# Nanobody mutations against a polymerase nucleotidyl transferase domain-containing protein

The target, a polymerase nucleotidyl transferase domain-containing protein: MKTGKLNKEFEKEIKKINEQIKEKYEPDKIILFGSSARGMITENSDIDMLIIKDTDKKRNERFREVRALVRDLKRRIPFSPLVYTPAEIEKRVNLGDFFVKEILKEGKVLYER

The starting nanobody, numbered sequentially along the chain: QVQLVESGGGLVQAGGSLRLSCAASGRTSGIIIVGWFRQAPGKERESVAAIGWKVGGTHYADSVKGRFTISRDNSKNTVYLQMNSLKPEDTAVYYCAAIDVLRGKTNLEYNYWGQGTQVTVSS

A model of the two together, with the target as the first chain:
């Protein structure tokens, strides 16, 4: 049974993470996806975000940087970022990556610069 | 925003050639795909060709395969459509359009459009 308390906890954490990434990472766009974007939150749900930034840094460096920026020792909700450049998105769309295509079509835009 | 401006249209005899240009200006960092579309009088707008902006990869409508070539020059922020062996059936207004994943909708639809350029192929 979903509760309003669980939904409000996720909304609070999503907002907090979004503001931290917006302010500290300065991405071009943040898109929420997965169960939290669809409103199908359970206690096992993650906060999943696609973060788009036009950067020359390598993907593992981007991932580590974002995780470090939002680190919260008290957070119990897992945070799962994907950090892609526009060129990487183009490549995956061209290869028929259904996962990336679904995020772009059905994800909730939280921020665009 | 992104602005797209087409040029290179005109009147040409059947069997002739034209080269259309689509110049992109403004903030182009989010563009991933540029396509050419055309609309003949009384018909629906149809896709002609598309190219990946940053990585590449091309697609063509069956009706133009082998006759039309899409290409890009990112140093000039420009996409080209080389149209060879033109037929009267190619007569239409040609539009350039772009998919930008950073600005506006991100649903993989063309969200920026040019004003169009007329191509007329006489018999």

All structures and changes in binding described here were predicted by computation, and none was measured.

## Lys54Gly

Lys54Gly, in the nanobody's CDR2, was predicted to be damaging. Lys54 had rested against the target's Pro86 and Ala87 while its backbone hydrogen-bonded to Glu90 in the same helix. With glycine, the candidate could not be placed reliably on the target. Removing the side chain may have cost both packing and loop stiffness. The starting sequence remained the working design.

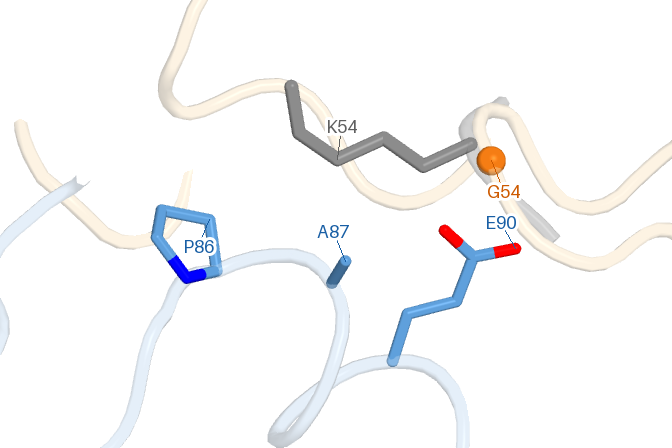
Lys54Gly beside the target's Pro86, Ala87 and Glu90, with the old side chain in gray, the new residue in orange and target residues in blue. Each close-up shows one of several predicted models, with close polar atoms joined by dashes; the text follows the consensus of the predictions, so the two can differ.

## Lys54Val/Val101Ile

Predicted affinity increased with Lys54Val/Val101Ile. In CDR2, Val54 let go of the target's Pro86 but kept the contact with Ala87 and the backbone bond to Glu90. In CDR3, Ile101 retained its backbone bond to the target's Lys29 and newly reached Pro86 and Ile89, nonpolar partners suited to its extra carbon. This candidate could not separate the two contributions, and both mutations entered the working design.

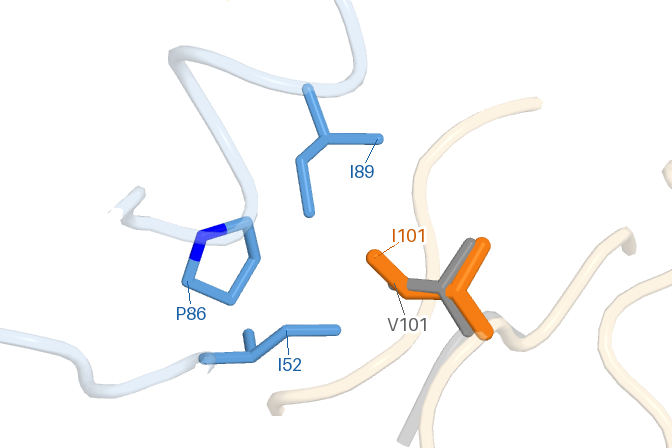
Val101Ile with the target's Ile52, Pro86 and Ile89.

## Val55Ala/Leu108Ile

The modelled interface deteriorated sharply under Val55Ala/Leu108Ile. Val55 in CDR2 had lain against the target's Glu90 and Lys91, and Leu108 in CDR3 against its Val93, Lys101 and Leu104. No dependable binding arrangement emerged afterwards. Alanine offers less surface and isoleucine branches closer to the backbone than leucine, so either could have spoiled the fit. Neither was kept.

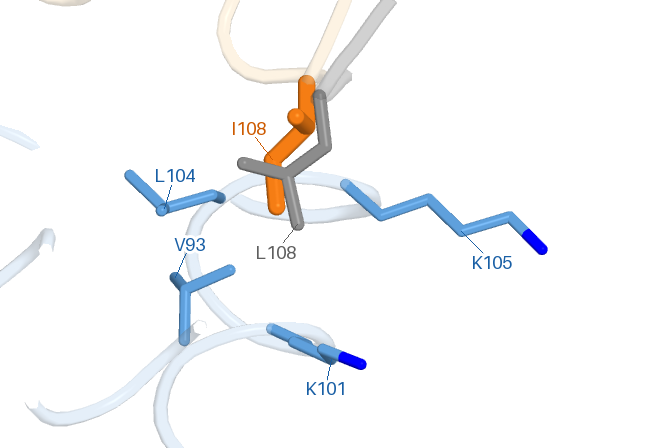
Leu108Ile with the target's Val93, Lys101, Leu104 and Lys105.

## Ile32Asn

Ile32Asn in CDR1 was predicted to be very damaging. Ile32 had leaned on the target's Glu90, whereas the asparagine candidate found no convincing position on the target. A glutamate has a hydrocarbon stem as well as a charged tip, and isoleucine probably covered that stem better than a polar amide could. Ile32 stayed.

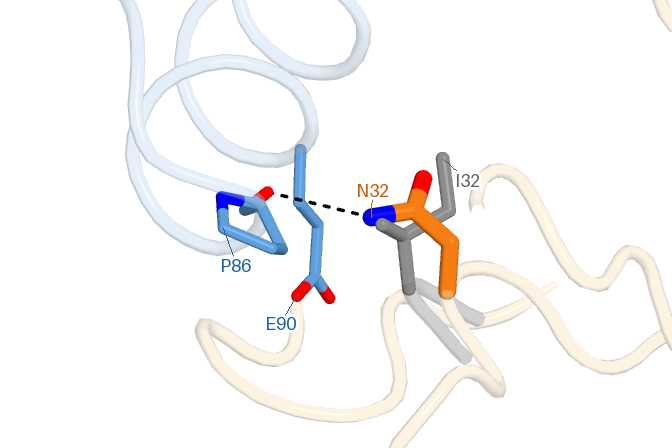
Ile32Asn near the target's Pro86 and Glu90.

## Gly52Trp

With Gly52Trp in CDR2, predicted affinity rose substantially. Glycine had only grazed the target's Glu90, but the tryptophan ring spread over Glu90, Val93 and Asn94, and the nanobody's Val54 also settled against Glu90. Filling this space along the helix apparently outweighed the losses elsewhere: Gly56 gave up its backbone bond to Glu90, and Thr106 its contacts with the target's Lys29 and Ile31. Trp52 joined the working design.

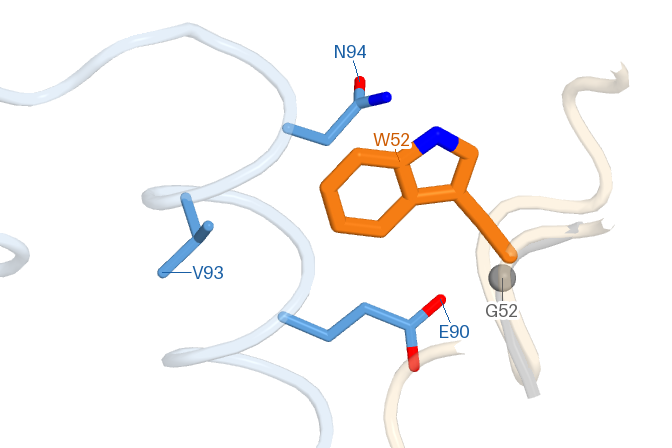
Gly52Trp with the target's Glu90, Val93 and Asn94.

## Trp52Tyr

Predicted affinity decreased when Trp52Tyr exchanged one aromatic side chain for another. Tyrosine met the same target residues, Glu90, Val93 and Asn94, so the identity of its partners did not explain the drop. Its smaller ring may simply have covered them less fully. The working design kept tryptophan.

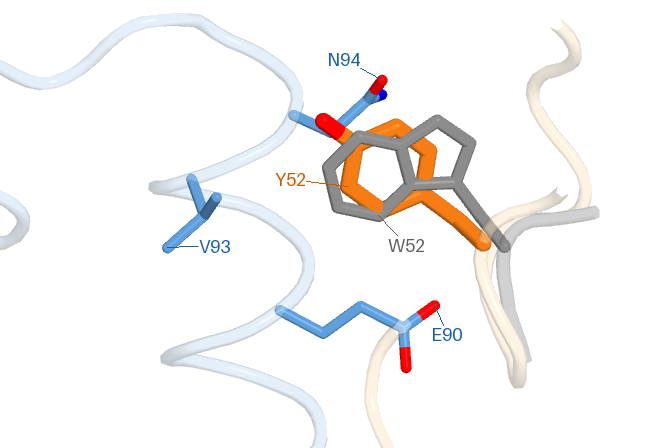
Trp52Tyr with the target's Glu90, Val93 and Asn94.

## Ser29Leu

Ser29Leu in CDR1 was predicted to be advantageous. Serine had made only glancing contact with the target's Pro86. Leucine sat against both Pro86 and the target's loop residue Asp54, suggesting that a longer nonpolar side chain could bridge a gap that serine left open. The mutation was carried forward.

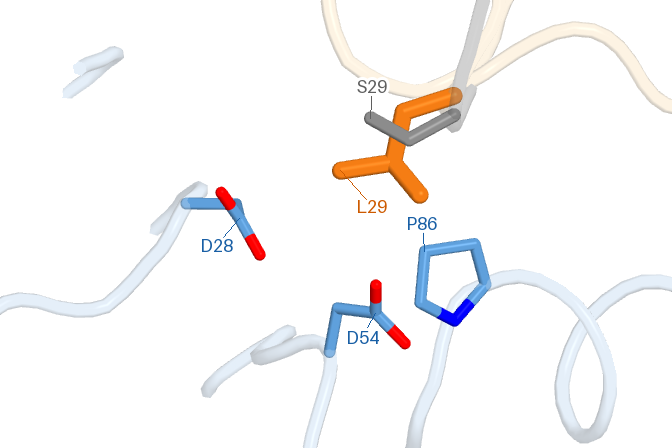
Ser29Leu with the target's Asp28, Asp54 and Pro86.

## Trp53Asn/Thr106Met

Trp53Asn/Thr106Met caused a large fall in predicted affinity. Asn53 in CDR2 preserved the backbone bond to the target's Glu90. In CDR3, Met106 still touched the target's Lys29 and Leu104 and bonded backbone to backbone with Lys105, but lacked the hydroxyl that Thr106 had offered to the backbone of Leu104. Methionine's bulk or the loss of Trp53's support for its own loop might have been responsible. The pair was discarded.

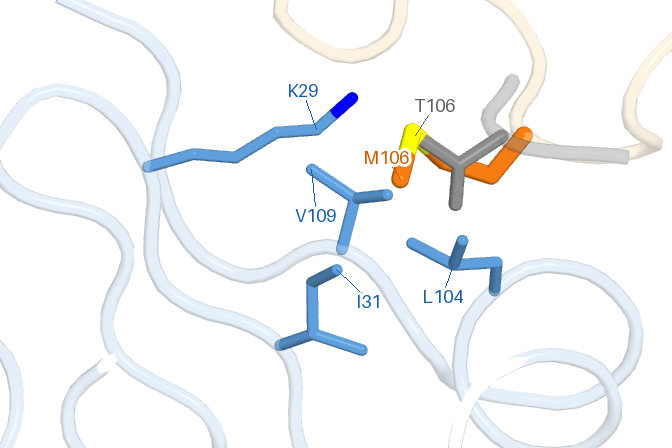
Thr106Met with the target's Lys29, Ile31, Leu104 and Val109.

## Ile31Leu/Ile32Val

The CDR1 pair Ile31Leu/Ile32Val was predicted to be strongly damaging. The nanobody's position 31 skimmed the target's Glu90 before and after, and Val32 rested on Glu90 as Ile32 had. These contacts left the result unexplained, although the loop's shape may have depended on one or both isoleucines. Both were retained.

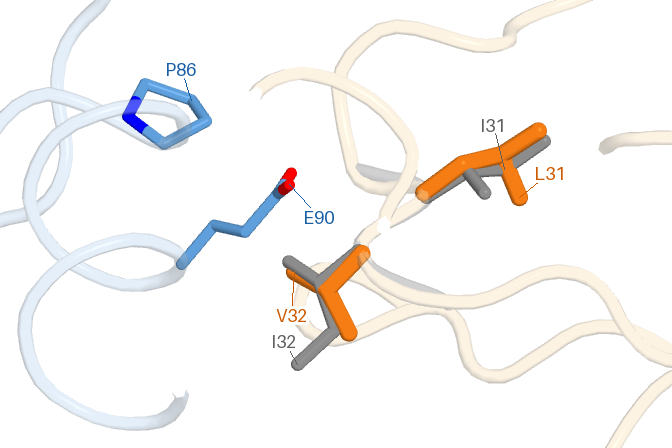
Ile31Leu/Ile32Val near the target's Pro86 and Glu90.

## Arg103Lys

Arg103Lys in CDR3 was predicted to be tolerated, with little change either way. Lysine reproduced arginine's hydrogen bond to the backbone of the target's Arg113, as another long side chain with a donor at its tip reasonably could. The working design kept Arg103.

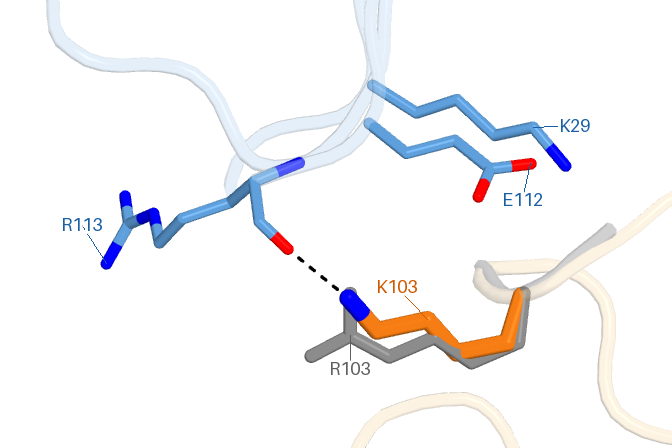
Arg103Lys with the target's Lys29, Glu112 and Arg113.

## Thr106Ser

Predicted affinity held about level with Thr106Ser in CDR3. Threonine had touched the target's Lys29 and Leu104 and bonded to the backbones of Leu104 and Lys105. Serine lost those bonds, but stayed against Leu104 and formed a hydrogen bond to Lys29. A small hydroxyl side chain seemed able to serve here in more than one way. Thr106 was left in place.

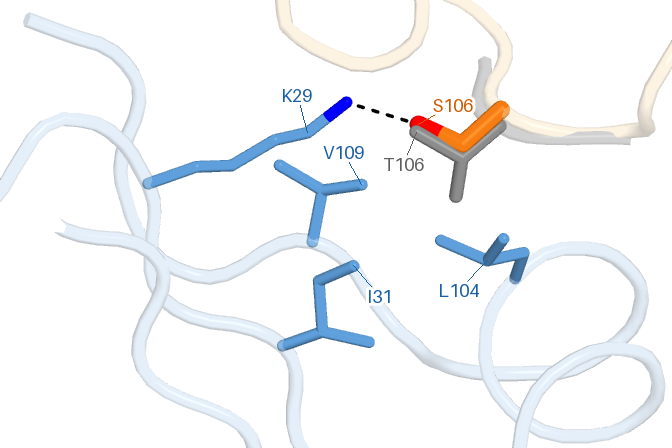
Thr106Ser with the target's Lys29, Ile31, Leu104 and Val109.

## Asn107Tyr

Asn107Tyr in CDR3 made the modelled interface much poorer. Asparagine had only brushed the target's Leu104 and Lys105, while tyrosine pressed against its Lys101 and Leu104. At the same time, the nanobody's Thr106 lost its packing against Leu104, and Leu108 its contact with Lys101. The ring appeared to gain its place by displacing its neighbors, and it was not adopted.

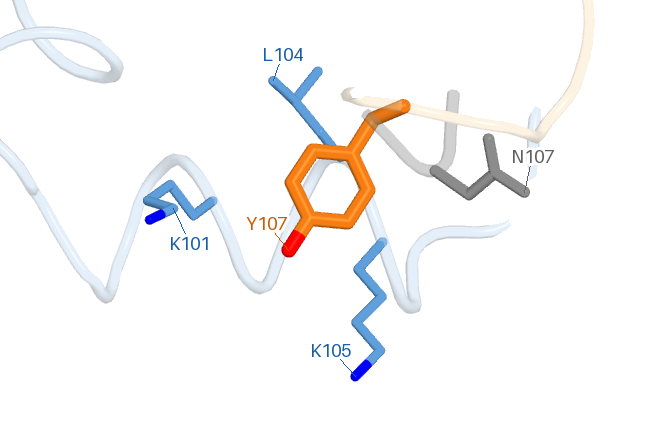
Asn107Tyr with the target's Lys101, Leu104 and Lys105.

## Leu102Met

A steep decrease in predicted affinity followed Leu102Met in CDR3. Leucine had nestled among the target's strand residues Asp28, Lys29 and Ile52. Methionine kept these partners, reached Pro86 and added a backbone bond to Lys29, so the contacts gave no reason for the loss. Perhaps the branched, less flexible leucine fitted the site more snugly. Leu102 remained.

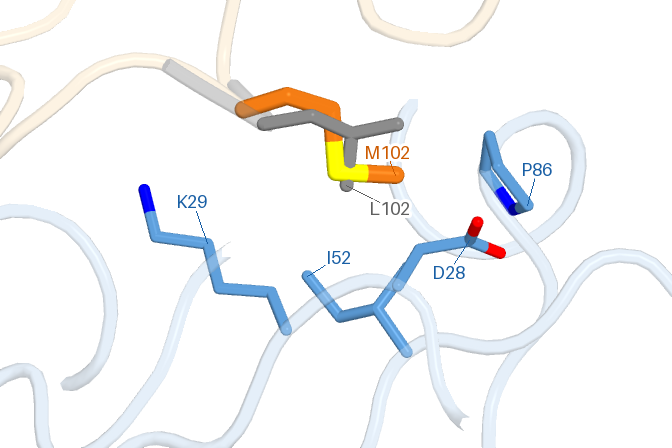
Leu102Met with the target's Asp28, Lys29, Ile52 and Pro86.

## Arg103His

Arg103His left predicted affinity essentially unchanged. The shorter histidine lost the hydrogen bond to the backbone of the target's Arg113 and came only lightly into contact with Lys29 and Glu112. Together with the lysine candidate, this suggested that neither that bond nor a full positive charge mattered much at this CDR3 position. The working design was not altered.

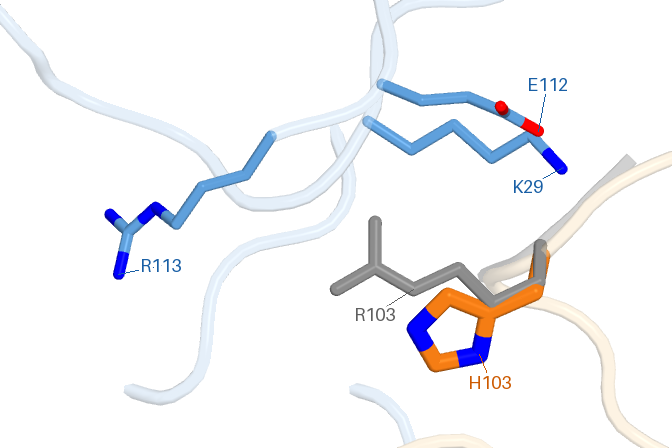
Arg103His with the target's Lys29, Glu112 and Arg113.

## Gly104Val/Asn107Asp

Gly104Val/Asn107Asp, both in CDR3, was predicted to be severely damaging. The backbone of Gly104 had bonded to the target's Lys29 and Glu112, and Asn107 had sat at the fringe of its Leu104 and Lys105. The candidate's position on the target became uncertain. Valine may have blocked the close approach that glycine allowed, though the new charge at 107 could also have contributed. Both mutations were dropped.

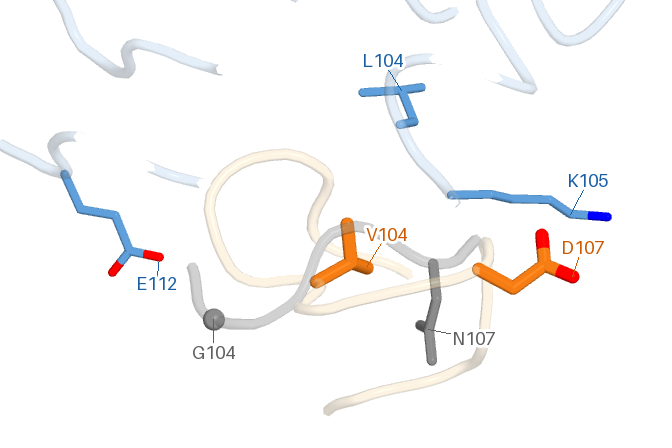
Gly104Val/Asn107Asp laid onto the working design's pose, with the target's Leu104, Lys105 and Glu112.

## Asn107Ile

The modelled interface deteriorated markedly with Asn107Ile. Isoleucine made firmer contact with the target's Leu104 than asparagine had, but the nanobody's Thr106 again lost its packing against that residue. As with tyrosine, a more hydrophobic side chain here seemed to disturb the way CDR3 lay on the target. Asn107 was preserved.

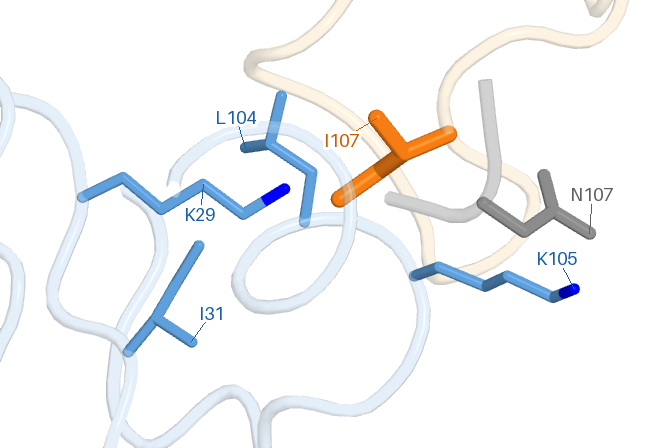
Asn107Ile with the target's Lys29, Ile31, Leu104 and Lys105.

## Ile101Val

Ile101Val, a return to the starting residue in CDR3, lowered predicted affinity. Both residues bonded through their backbone to the target's Lys29 and touched Ile89, so the difference probably lay in how fully they filled the space. This single reversal supported a contribution from Ile101 to the earlier gain with Lys54Val/Val101Ile. Isoleucine stayed in the working design.

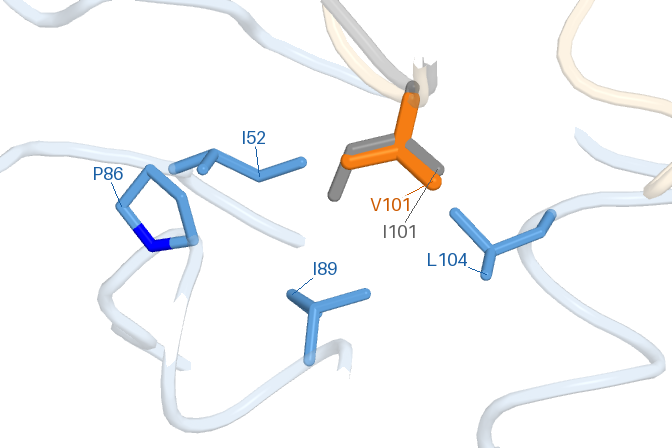
Ile101Val with the target's Ile52, Pro86, Ile89 and Leu104.

## Val55Lys/Leu102Asn

Predicted affinity fell heavily with Val55Lys/Leu102Asn. Val55 in CDR2 had bonded through its backbone to the target's Glu90 and lain along Glu90, Lys91 and Asn94, while Leu102 in CDR3 had covered its Asp28, Lys29 and Ile52. The candidate yielded no trustworthy complex. Lysine could have been repelled by Lys91, and asparagine was probably a poor partner for Ile52, but their effects could not be separated. Neither was carried forward.

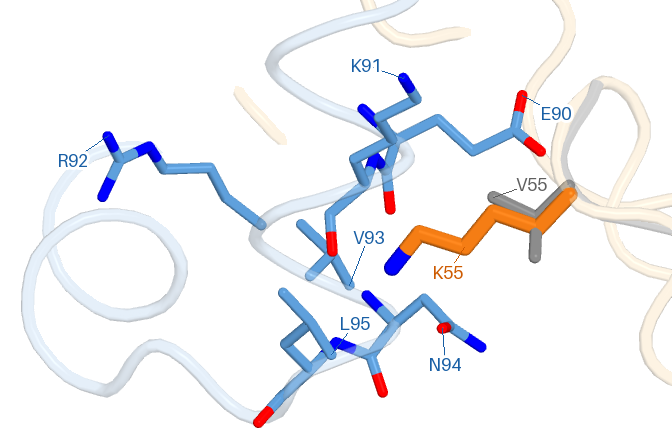
Val55Lys laid onto the working design's pose, with the target's helix from Glu90 to Leu95.

## The final design

The best design combined Ser29Leu/Gly52Trp/Lys54Val/Val101Ile. It was predicted to bind far better than the starting nanobody, and its interface was modelled with confidence.

Final sequence: QVQLVESGGGLVQAGGSLRLSCAASGRTLGIIIVGWFRQAPGKERESVAAIWWVVGGTHYADSVKGRFTISRDNSKNTVYLQMNSLKPEDTAVYYCAAIDILRGKTNLEYNYWGQGTQVTVSS

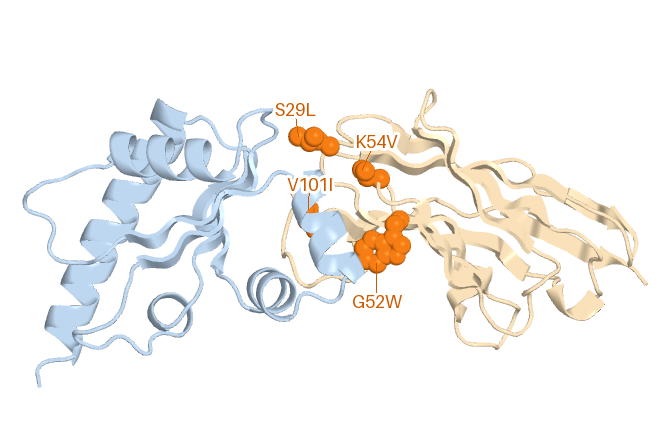
The whole final complex, with the target in pale blue, the nanobody in pale orange and the side chains that differ from the start as orange spheres.

## What the predictions favored

On the target's helix from Pro86 to Asn94, the predictions favored nonpolar coverage combined with backbone hydrogen bonds. Glu90 was the hub, bonding to the backbones of the nanobody's Trp53, Val54 and Val55 and contacting Ile32. The clearest gains came from filling nearby space: a large aromatic at nanobody position 52 over the target's Glu90, Val93 and Asn94, with tryptophan ahead of tyrosine; leucine at 29 against the target's Asp54 and Pro86; and isoleucine rather than valine at 101 against its Ile89.

CDR3 also held the target's strand residues and the helix around its Leu104. Here the predictions favored leucine at nanobody position 102 and a small hydroxyl side chain at 106, either threonine or serine. Gly104 supplied backbone bonds to the target's Lys29 and Glu112, and Leu108 covered its Val93, Lys101, Leu104 and Lys105. Keeping these two, along with the nanobody's Ile31, Trp53 and Val55, was the safer choice, although each was changed only within a pair. Position 103 accepted arginine, lysine or histidine.

The predictions disfavored asparagine at nanobody position 32, glycine at 54, methionine at 102, and tyrosine or isoleucine at 107. Added contacts did not ensure a better modelled interface, particularly when a new side chain took them from its neighbors.